The target is a YolD-like family protein from Paenibacillus.

Target sequence: MYAVPKPGKKTKSSRPSRDDFELQELAEKLEEAKESNARLNLTVWRMPEQVQGTIDKLDPGTQRVHIQTRFDGMLKVPFIDILSAERVE

Starting nanobody, numbered sequentially along the chain: QVQLVESGGGLVQPRGSLRLSCAASGFTFSGYFVSWYRQAPGKEREMVSTIFLLYGYTNYSDSVKGRFTISRDNAKNTVYLHMNSLKPEDTAVYYCNARYKDVNPWGQGTQVTVSS

Here is the predicted structure of the unmutated complex.
Amino acid sequence: MYAVPKPGKKTKSSRPSRDDFELQELAEKLEEAKESNARLNLTVWRMPEQVQGTIDKLDPGTQRVHIQTRFDGMLKVPFIDILSAERVE
Amino acid sequence: QVQLVESGGGLVQPRGSLRLSCAASGFTFSGYFVSWYRQAPGKEREMVSTIFLLYGYTNYSDSVKGRFTISRDNAKNTVYLHMNSLKPEDTAVYYCNARYKDVNPWGQGTQVTVSS
Repeated sequence: MYAVPKPGKKTKSSRPSRDDFELQELAEKLEEAKESNARLNLTVWRMPEQVQGTIDKLDPGTQRVHIQTRFDGMLKVPFIDILSAERVE
Repeated sequence: QVQLVESGGGLVQPRGSLRLSCAASGFTFSGYFVSWYRQAPGKEREMVSTIFLLYGYTNYSDSVKGRFTISRDNAKNTVYLHMNSLKPEDTAVYYCNARYKDVNPWGQGTQVTVSS
């Protein structure tokens, strides 16, 4: 059983909820991609475009995932905002 | 090579406090759930508390909520269970558990005994 955080204010949309199993699966997918240096397409909440890159670090201290992109440098995205990740090619 | 080692158990009086430690070797606590379980003689192992490190999510069983706190120290690669207001009913062997790929390592447990 887990509690899914909700946004702290009313918005036109809210972050999709995920249960503990889904969050664990996402974390495992990101860790596996980091270890294999795989490129991913990531869907990030409130971003209009998918983020494409490799995983540099999963950082529990900041609760962010560091994504190395090709053209936009390193993005540090809150883990909970990553809605999906899929391998490219 | 993946190991968890629990420590910090002992004999304590009712209303006392203990801090249990769960140290990982062979892997780093990262984005995984880390849980404390306990097992009293003749009973099934039961969940006590869980932490999800990449989000800061914590959860507690009803029997310990408000008395126990789970936390971590990333620099020491260690998860803690802070136990306050201990009761004789908390007497058990306490185990930590983590998911790591296809392996769910358990430690050997640390005994907590709350005298009546």

None of these binders has been made or assayed, so every structure and every effect on binding is a prediction.

## Trial 1: p.Phe29Met

Replacing Phe29 in the binder's CDR1 with methionine leaves predicted binding about the same. The phenylalanine only grazes target Pro60, and the methionine has no lasting partner. Elsewhere, binder Ser30 and Asn74 come to rest against Pro60 and binder Tyr55 meets target Leu23, with no net benefit. The starting design remains the running best.

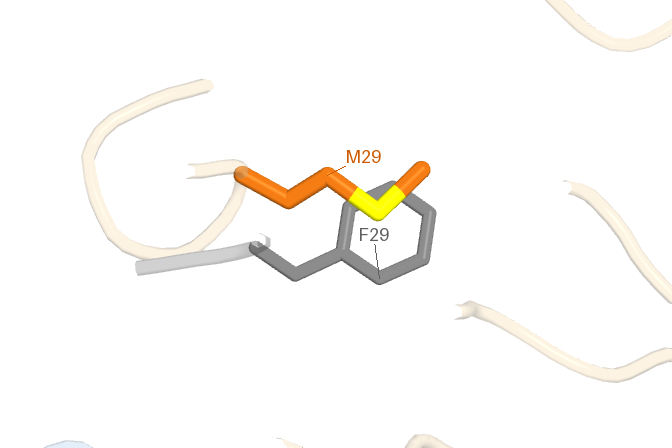
The p.Phe29Met site, with the old side chain in gray and the new one in orange; target residues, blue in other close-ups, are too distant to appear. In every panel, a dashed line is a polar contact in that particular model; only those that persist from model to model count as bonds in the text.

## Trial 2: p.Leu54Ile

The predicted effect of p.Leu54Ile, in CDR2, is neutral. Leucine lies against target Leu58, Pro60 and Phe79. Its isomer keeps Leu58 and Phe79 but trades Pro60 for target Asp59 and Gln63, while binder Leu53 takes up the proline contact. This hydrophobic patch seems to accept either branching pattern, and Leu54 stays.

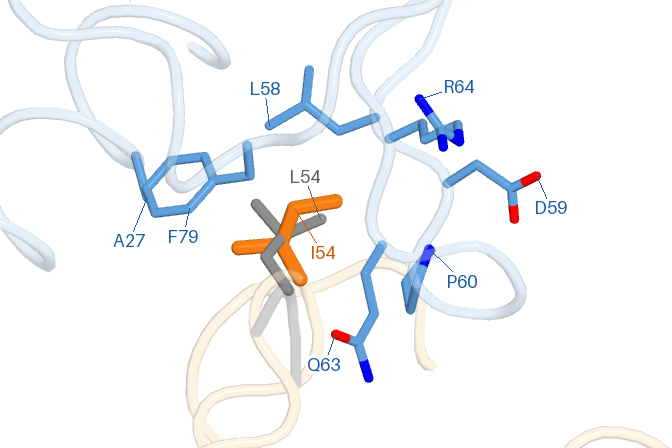
Binder p.Leu54Ile among target residues including Leu58, Asp59, Pro60, Gln63 and Phe79.

## Trial 3: p.Leu53His

Histidine in place of CDR2 Leu53 is predicted to weaken binding. The leucine makes only glancing contact with target Pro60 and Gln63, yet the mutant cannot be placed reliably on the target. Such light contacts do not explain the loss, although a polar ring might disturb the loop's shape. The mutation is dropped.

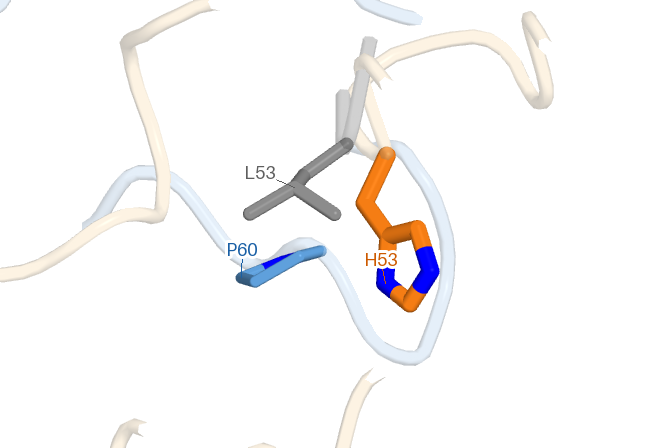
Binder p.Leu53His beside target Pro60.

## Trial 4: p.Leu54His

With histidine at the next CDR2 position, predicted binding is also weaker, so leucine is retained. Leu54 sits on the nonpolar side chains of target Leu58, Pro60 and Phe79, whereas the mutant has no dependable binding geometry. Since isoleucine is tolerated here, polarity is a likelier problem than exact shape: burying histidine takes its ring nitrogens out of water, and these side chains offer no hydrogen bonds in return.

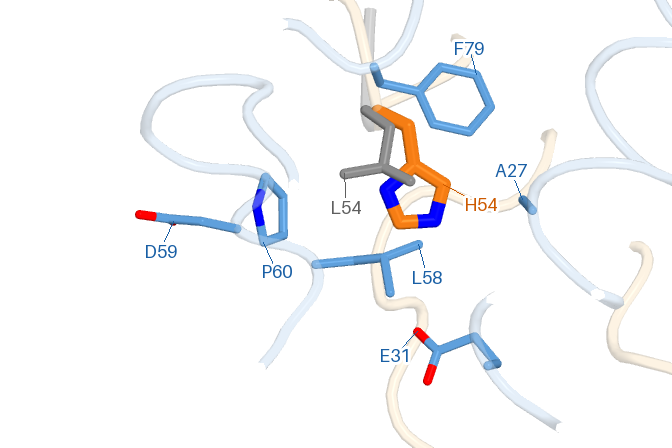
Binder p.Leu54His with target Ala27, Glu31, Leu58, Asp59, Pro60 and Phe79.

## Trial 5: p.Gly31Leu

Giving CDR1 Gly31 a leucine side chain makes no appreciable difference to predicted binding. Glycine has no persistent contact, while leucine reaches target Glu31 and Leu58. Added contact need not be added affinity; here it may be offset by lost backbone freedom or by partly shielding a carboxylate from water. Glycine stays.

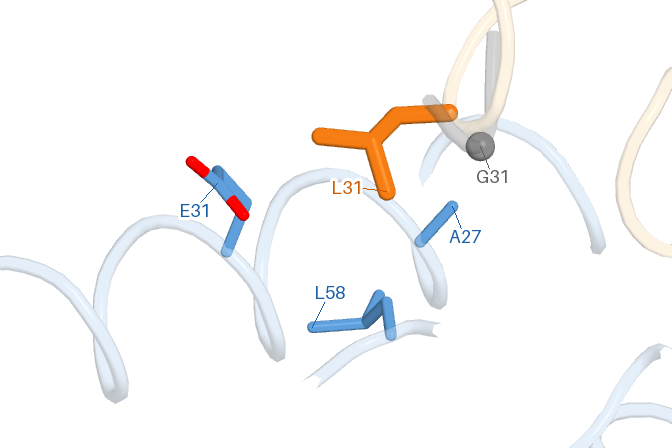
Binder p.Gly31Leu near target Ala27, Glu31 and Leu58.

## Trial 6: p.Phe33Leu

The CDR1 mutation p.Phe33Leu is predicted to strengthen binding, and this design becomes the running best. Both side chains lie against Asp20 and Gln24 on a target helix, but with leucine the nanobody settles into a different position.

The backbone of binder Gly31 now hydrogen-bonds to target Gln24. Binder Phe52 leaves target Leu23 and Phe79 for Asp20, and binder Leu54 exchanges target Pro60 for Ala27. The smaller side chain plausibly lets the loops seat better against the helix, so the benefit may be spread across the interface.

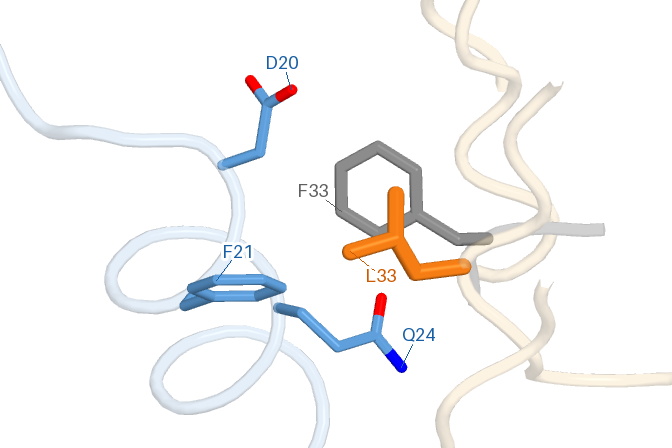
Binder p.Phe33Leu facing target Asp20, Phe21 and Gln24.

## Trial 7: p.Tyr57Ile

Predicted binding is much weaker when isoleucine replaces Tyr57 in CDR2. In the repositioned running best, the tyrosine rests on target Gln63 and Ile80; without it, no convincing arrangement of the complex emerges. A short, β-branched side chain probably cannot reproduce the reach and flat face of the ring. Tyr57 is retained.

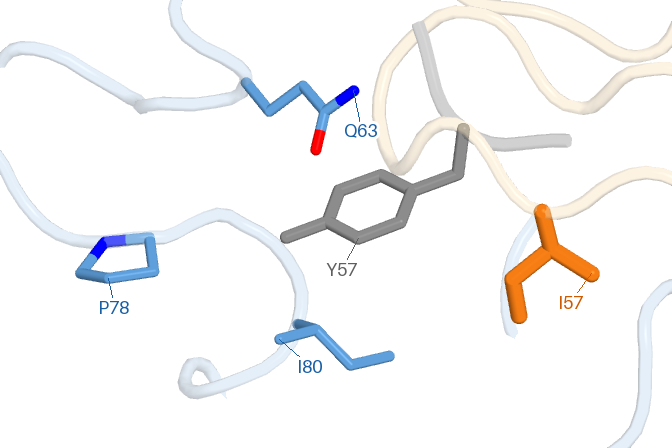
Binder p.Tyr57Ile with target Gln63, Pro78 and Ile80.

## Trial 8: p.Gly56Leu

Changing CDR2 Gly56 to leucine has a large negative predicted effect and is not carried forward. The glycine backbone hydrogen-bonds to target Gln63, while the mutant's placement is too uncertain for contacts to be assigned. Glycine fits tight spaces and unusual backbone angles, so the loop, with its present sequence and seating, may be unable to accommodate leucine.

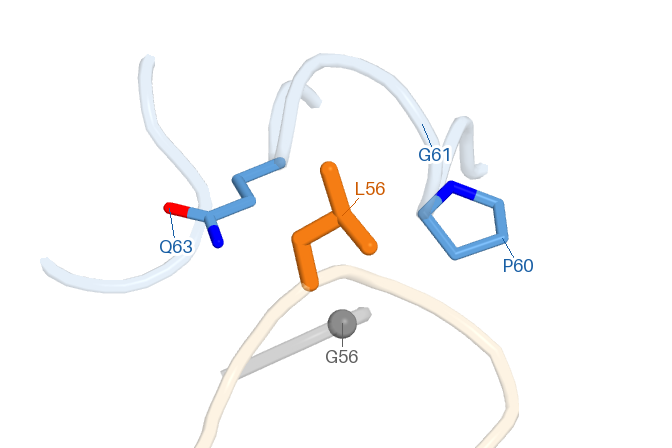
Binder p.Gly56Leu overlaid on the running best's pose, near target Pro60, Gly61 and Gln63.

## Trial 9: p.Arg99Ser

The design with serine for CDR3 Arg99 is expected to be a much weaker binder and is set aside. Arg99 forms a salt bridge with target Glu28 in the starting design, but in the running best it lies against target Phe21. The serine variant finds no well-defined position. Arginine's long chain and flat guanidinium group suit an aromatic neighbour, and serine is probably too short to substitute. Losing a positive charge near an acidic helix may also matter.

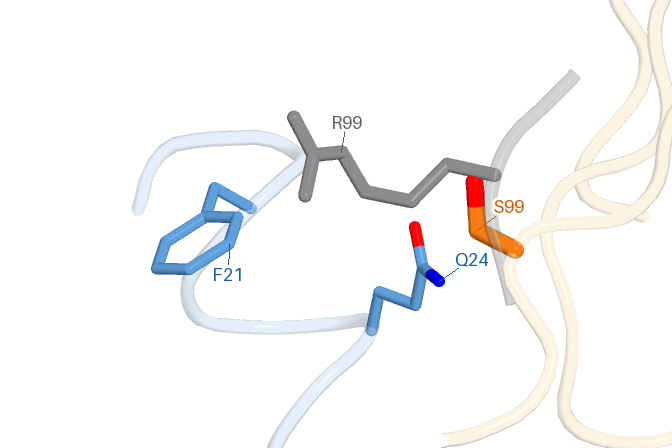
Binder p.Arg99Ser beside target Phe21 and Gln24.

## Trial 10: p.Phe52Ile

Isoleucine at CDR2 position 52 gives stronger predicted binding and joins Leu33 in the running best. The old phenyl ring sits against the charged target Asp20, whereas isoleucine meets target Leu23, a better match for a hydrocarbon.

Binder Thr50 now touches Asp20 and hydrogen-bonds to it, and binder Leu33 gains a backbone hydrogen bond with target Gln24. Removing the ring seems to free the aspartate for a polar partner. These gains apparently outweigh the lost packing of binder Tyr57 on target Gln63 and of binder Lys101 on target Glu32.

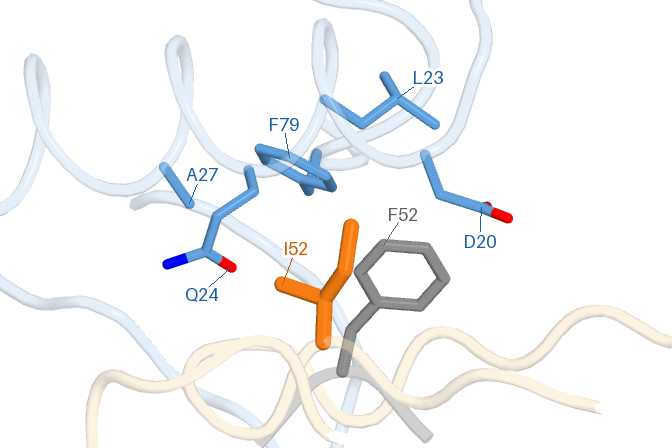
Binder p.Phe52Ile with target Asp20, Leu23, Gln24, Ala27 and Phe79.

## Trial 11: p.Tyr55Phe

Removing the hydroxyl from CDR2 Tyr55 is predicted to strengthen binding greatly, and Phe55 enters the running best. Tyrosine already sits among target Ala27, Leu58, Val65 and Phe79. Phenylalanine keeps them all and adds target Leu30 and Gln63, although binder Leu54 loses touch with target Glu31.

This pocket between the target's helices and strands is largely nonpolar. A hydroxyl buried there would give up water with little compensation, so the bare ring probably fits more snugly and at lower cost.

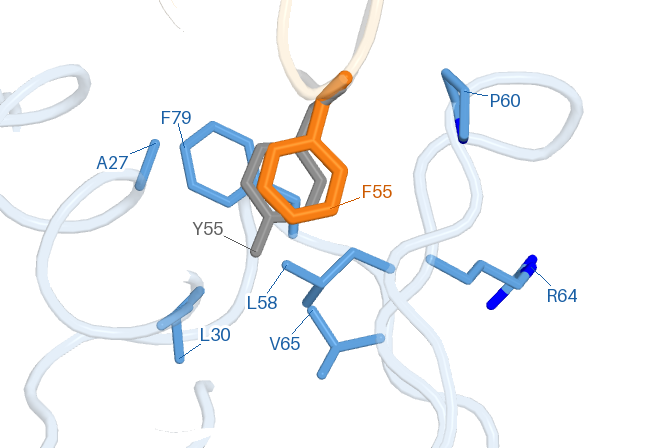
Binder p.Tyr55Phe among target residues including Ala27, Leu30, Leu58, Val65 and Phe79.

## Trial 12: p.Tyr100Arg

Predicted binding is essentially unchanged by p.Tyr100Arg in CDR3. Tyrosine lies along target Glu28 and Glu31 and hydrogen-bonds to the latter. Arginine instead makes a salt bridge with Glu31, and binder Leu54 regains contact with that glutamate. The ion pair appears to be worth about as much as the interactions it replaces, and Tyr100 stays.

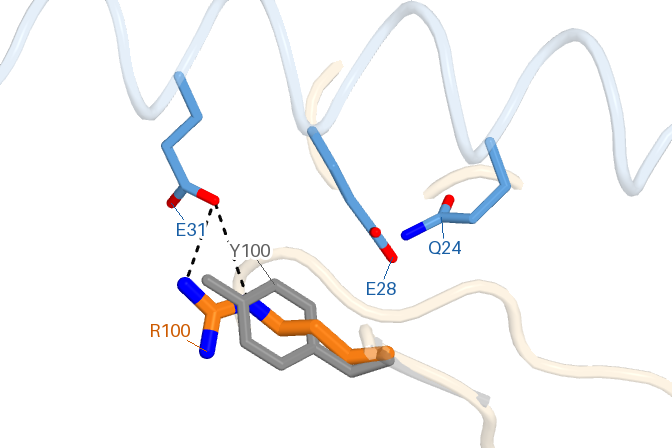
Binder p.Tyr100Arg facing target Gln24, Glu28 and Glu31.

## Trial 13: p.Gly56Leu

On the current running best, p.Gly56Leu has a positive predicted effect and is carried forward. Leucine preserves the backbone hydrogen bond to target Gln63 and adds nonpolar contact with the ring of target Pro60.

The same mutation sharply weakens predicted binding in trial 8, and the two backgrounds differ only by p.Phe52Ile and p.Tyr55Phe. One or both presumably seat CDR2 so that leucine has room, though the trials cannot say which. A mutation's effect can reverse when its neighbours change.

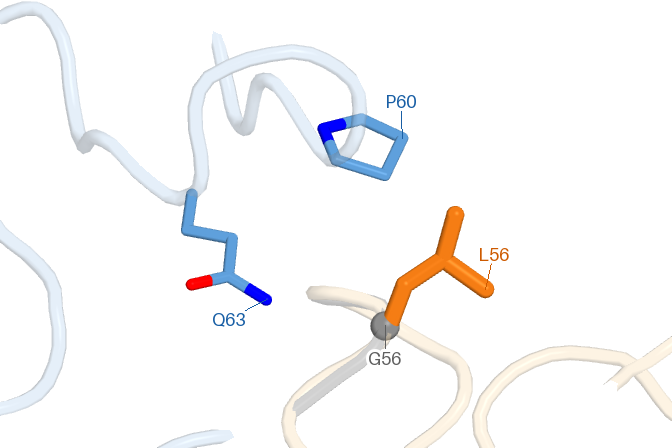
Binder p.Gly56Leu beside target Pro60 and Gln63.

## Trial 14: p.Lys101Arg

Swapping CDR3 Lys101 for arginine is predicted to be neutral. The backbone hydrogen bond to target Glu28 persists, while the salt bridge moves from target Glu32 to Glu31. This acidic stretch of helix seems to offer either cation a comparable partner. The running best keeps lysine.

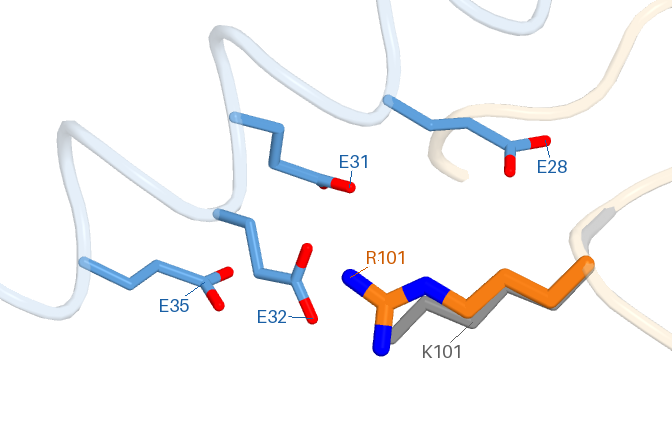
Binder p.Lys101Arg with target Glu28, Glu31, Glu32 and Glu35.

## Trial 15: p.Tyr32Lys

With lysine replacing CDR1 Tyr32, the nanobody is expected to be a weaker binder. Either residue only brushes target Gln24, so direct contact says little. However, binder Tyr100 no longer rests on target Glu31, which suggests that the Tyr32 ring helps to position CDR3. The mutation is discarded.

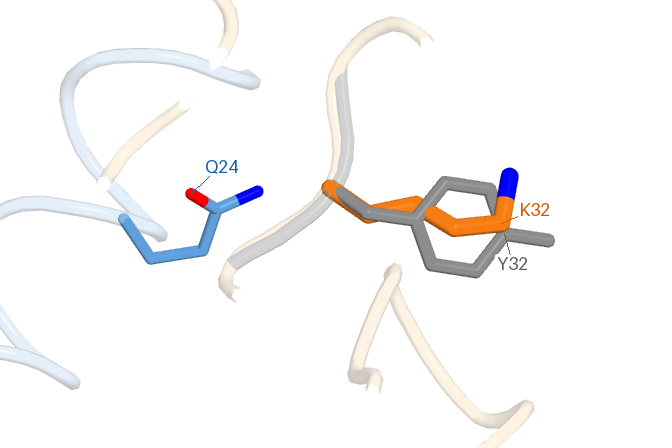
Binder p.Tyr32Lys near target Gln24.

## Trial 16: p.Gly31Asp

Aspartate in place of CDR1 Gly31 is predicted to weaken binding severely, and glycine is kept. The backbone hydrogen bond to target Gln24 survives, but the new carboxylate sits close to target Glu31, and binder Phe55 loses contact with target Leu30. Leucine is tolerated here in trial 5, albeit before the nanobody shifts, so charge repulsion is a likelier cause than the mere presence of a side chain.

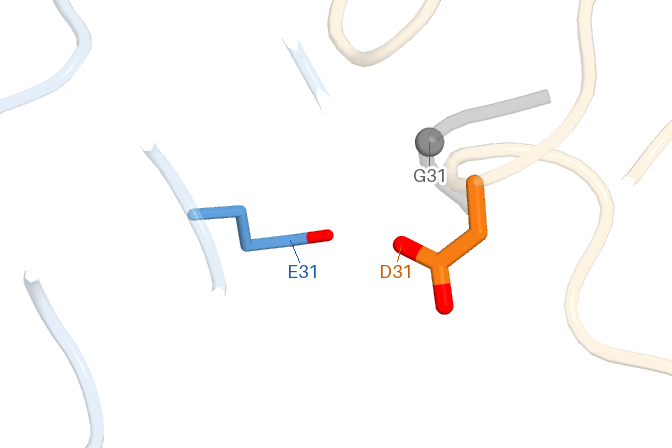
Binder p.Gly31Asp beside target Glu31.

## The final design

The overall best is the design from trial 13, carrying p.Phe33Leu, p.Phe52Ile, p.Tyr55Phe and p.Gly56Leu. Its predicted binding is much stronger than that of the starting nanobody, and its interface is modelled with confidence.

Final sequence: QVQLVESGGGLVQPRGSLRLSCAASGFTFSGYLVSWYRQAPGKEREMVSTIILLFLYTNYSDSVKGRFTISRDNAKNTVYLHMNSLKPEDTAVYYCNARYKDVNPWGQGTQVTVSS

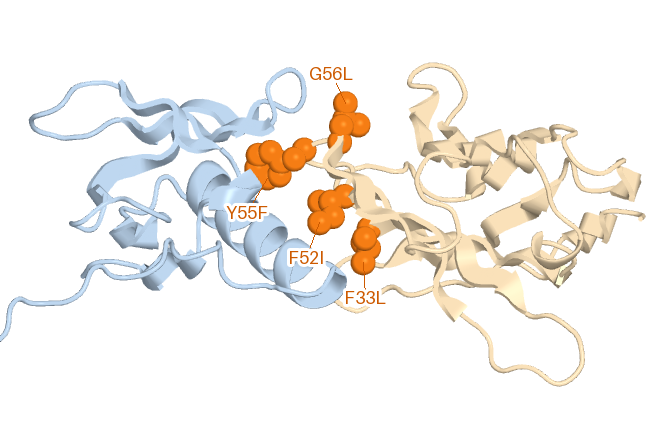
The final complex, with the target in pale blue, the binder in pale orange and the side chains that differ from the start as orange spheres.

## What this target wants from a binder

The predictions favor a hydrophobic CDR2 built around Phe55, whose ring occupies the pocket lined by target Ala27, Leu30, Leu58, Val65 and Phe79. Aliphatic side chains suit the surrounding positions: binder Ile52 on target Leu23, binder Leu54 on target Ala27 and Leu58, and binder Leu56 on target Pro60. Leu56 is favored only in the background containing Ile52 and Phe55. Binder Tyr57 supplies a ring against target Leu23 and Ile80, and backbone hydrogen bonds tie the loop to target Gln63.

Along the target helix, the predictions favor leucine over phenylalanine at binder position 33, against target Asp20, Phe21 and Gln24, with the long binder Arg99 also on Phe21. Polar groups meet polar partners: binder Thr50 and Asn59 hydrogen-bond to target Asp20, and the backbone of binder Gly31 to target Gln24. Target Glu28, Glu31 and Glu32 are served about equally by tyrosine or arginine at binder position 100 and by lysine or arginine at 101.

In the binder, the predictions argue against a negative charge at position 31, a ring hydroxyl at 55, histidine at 53 or 54, and shortening Tyr57 or Arg99. They also favor keeping Tyr32 rather than lysine, even though it scarcely reaches the target.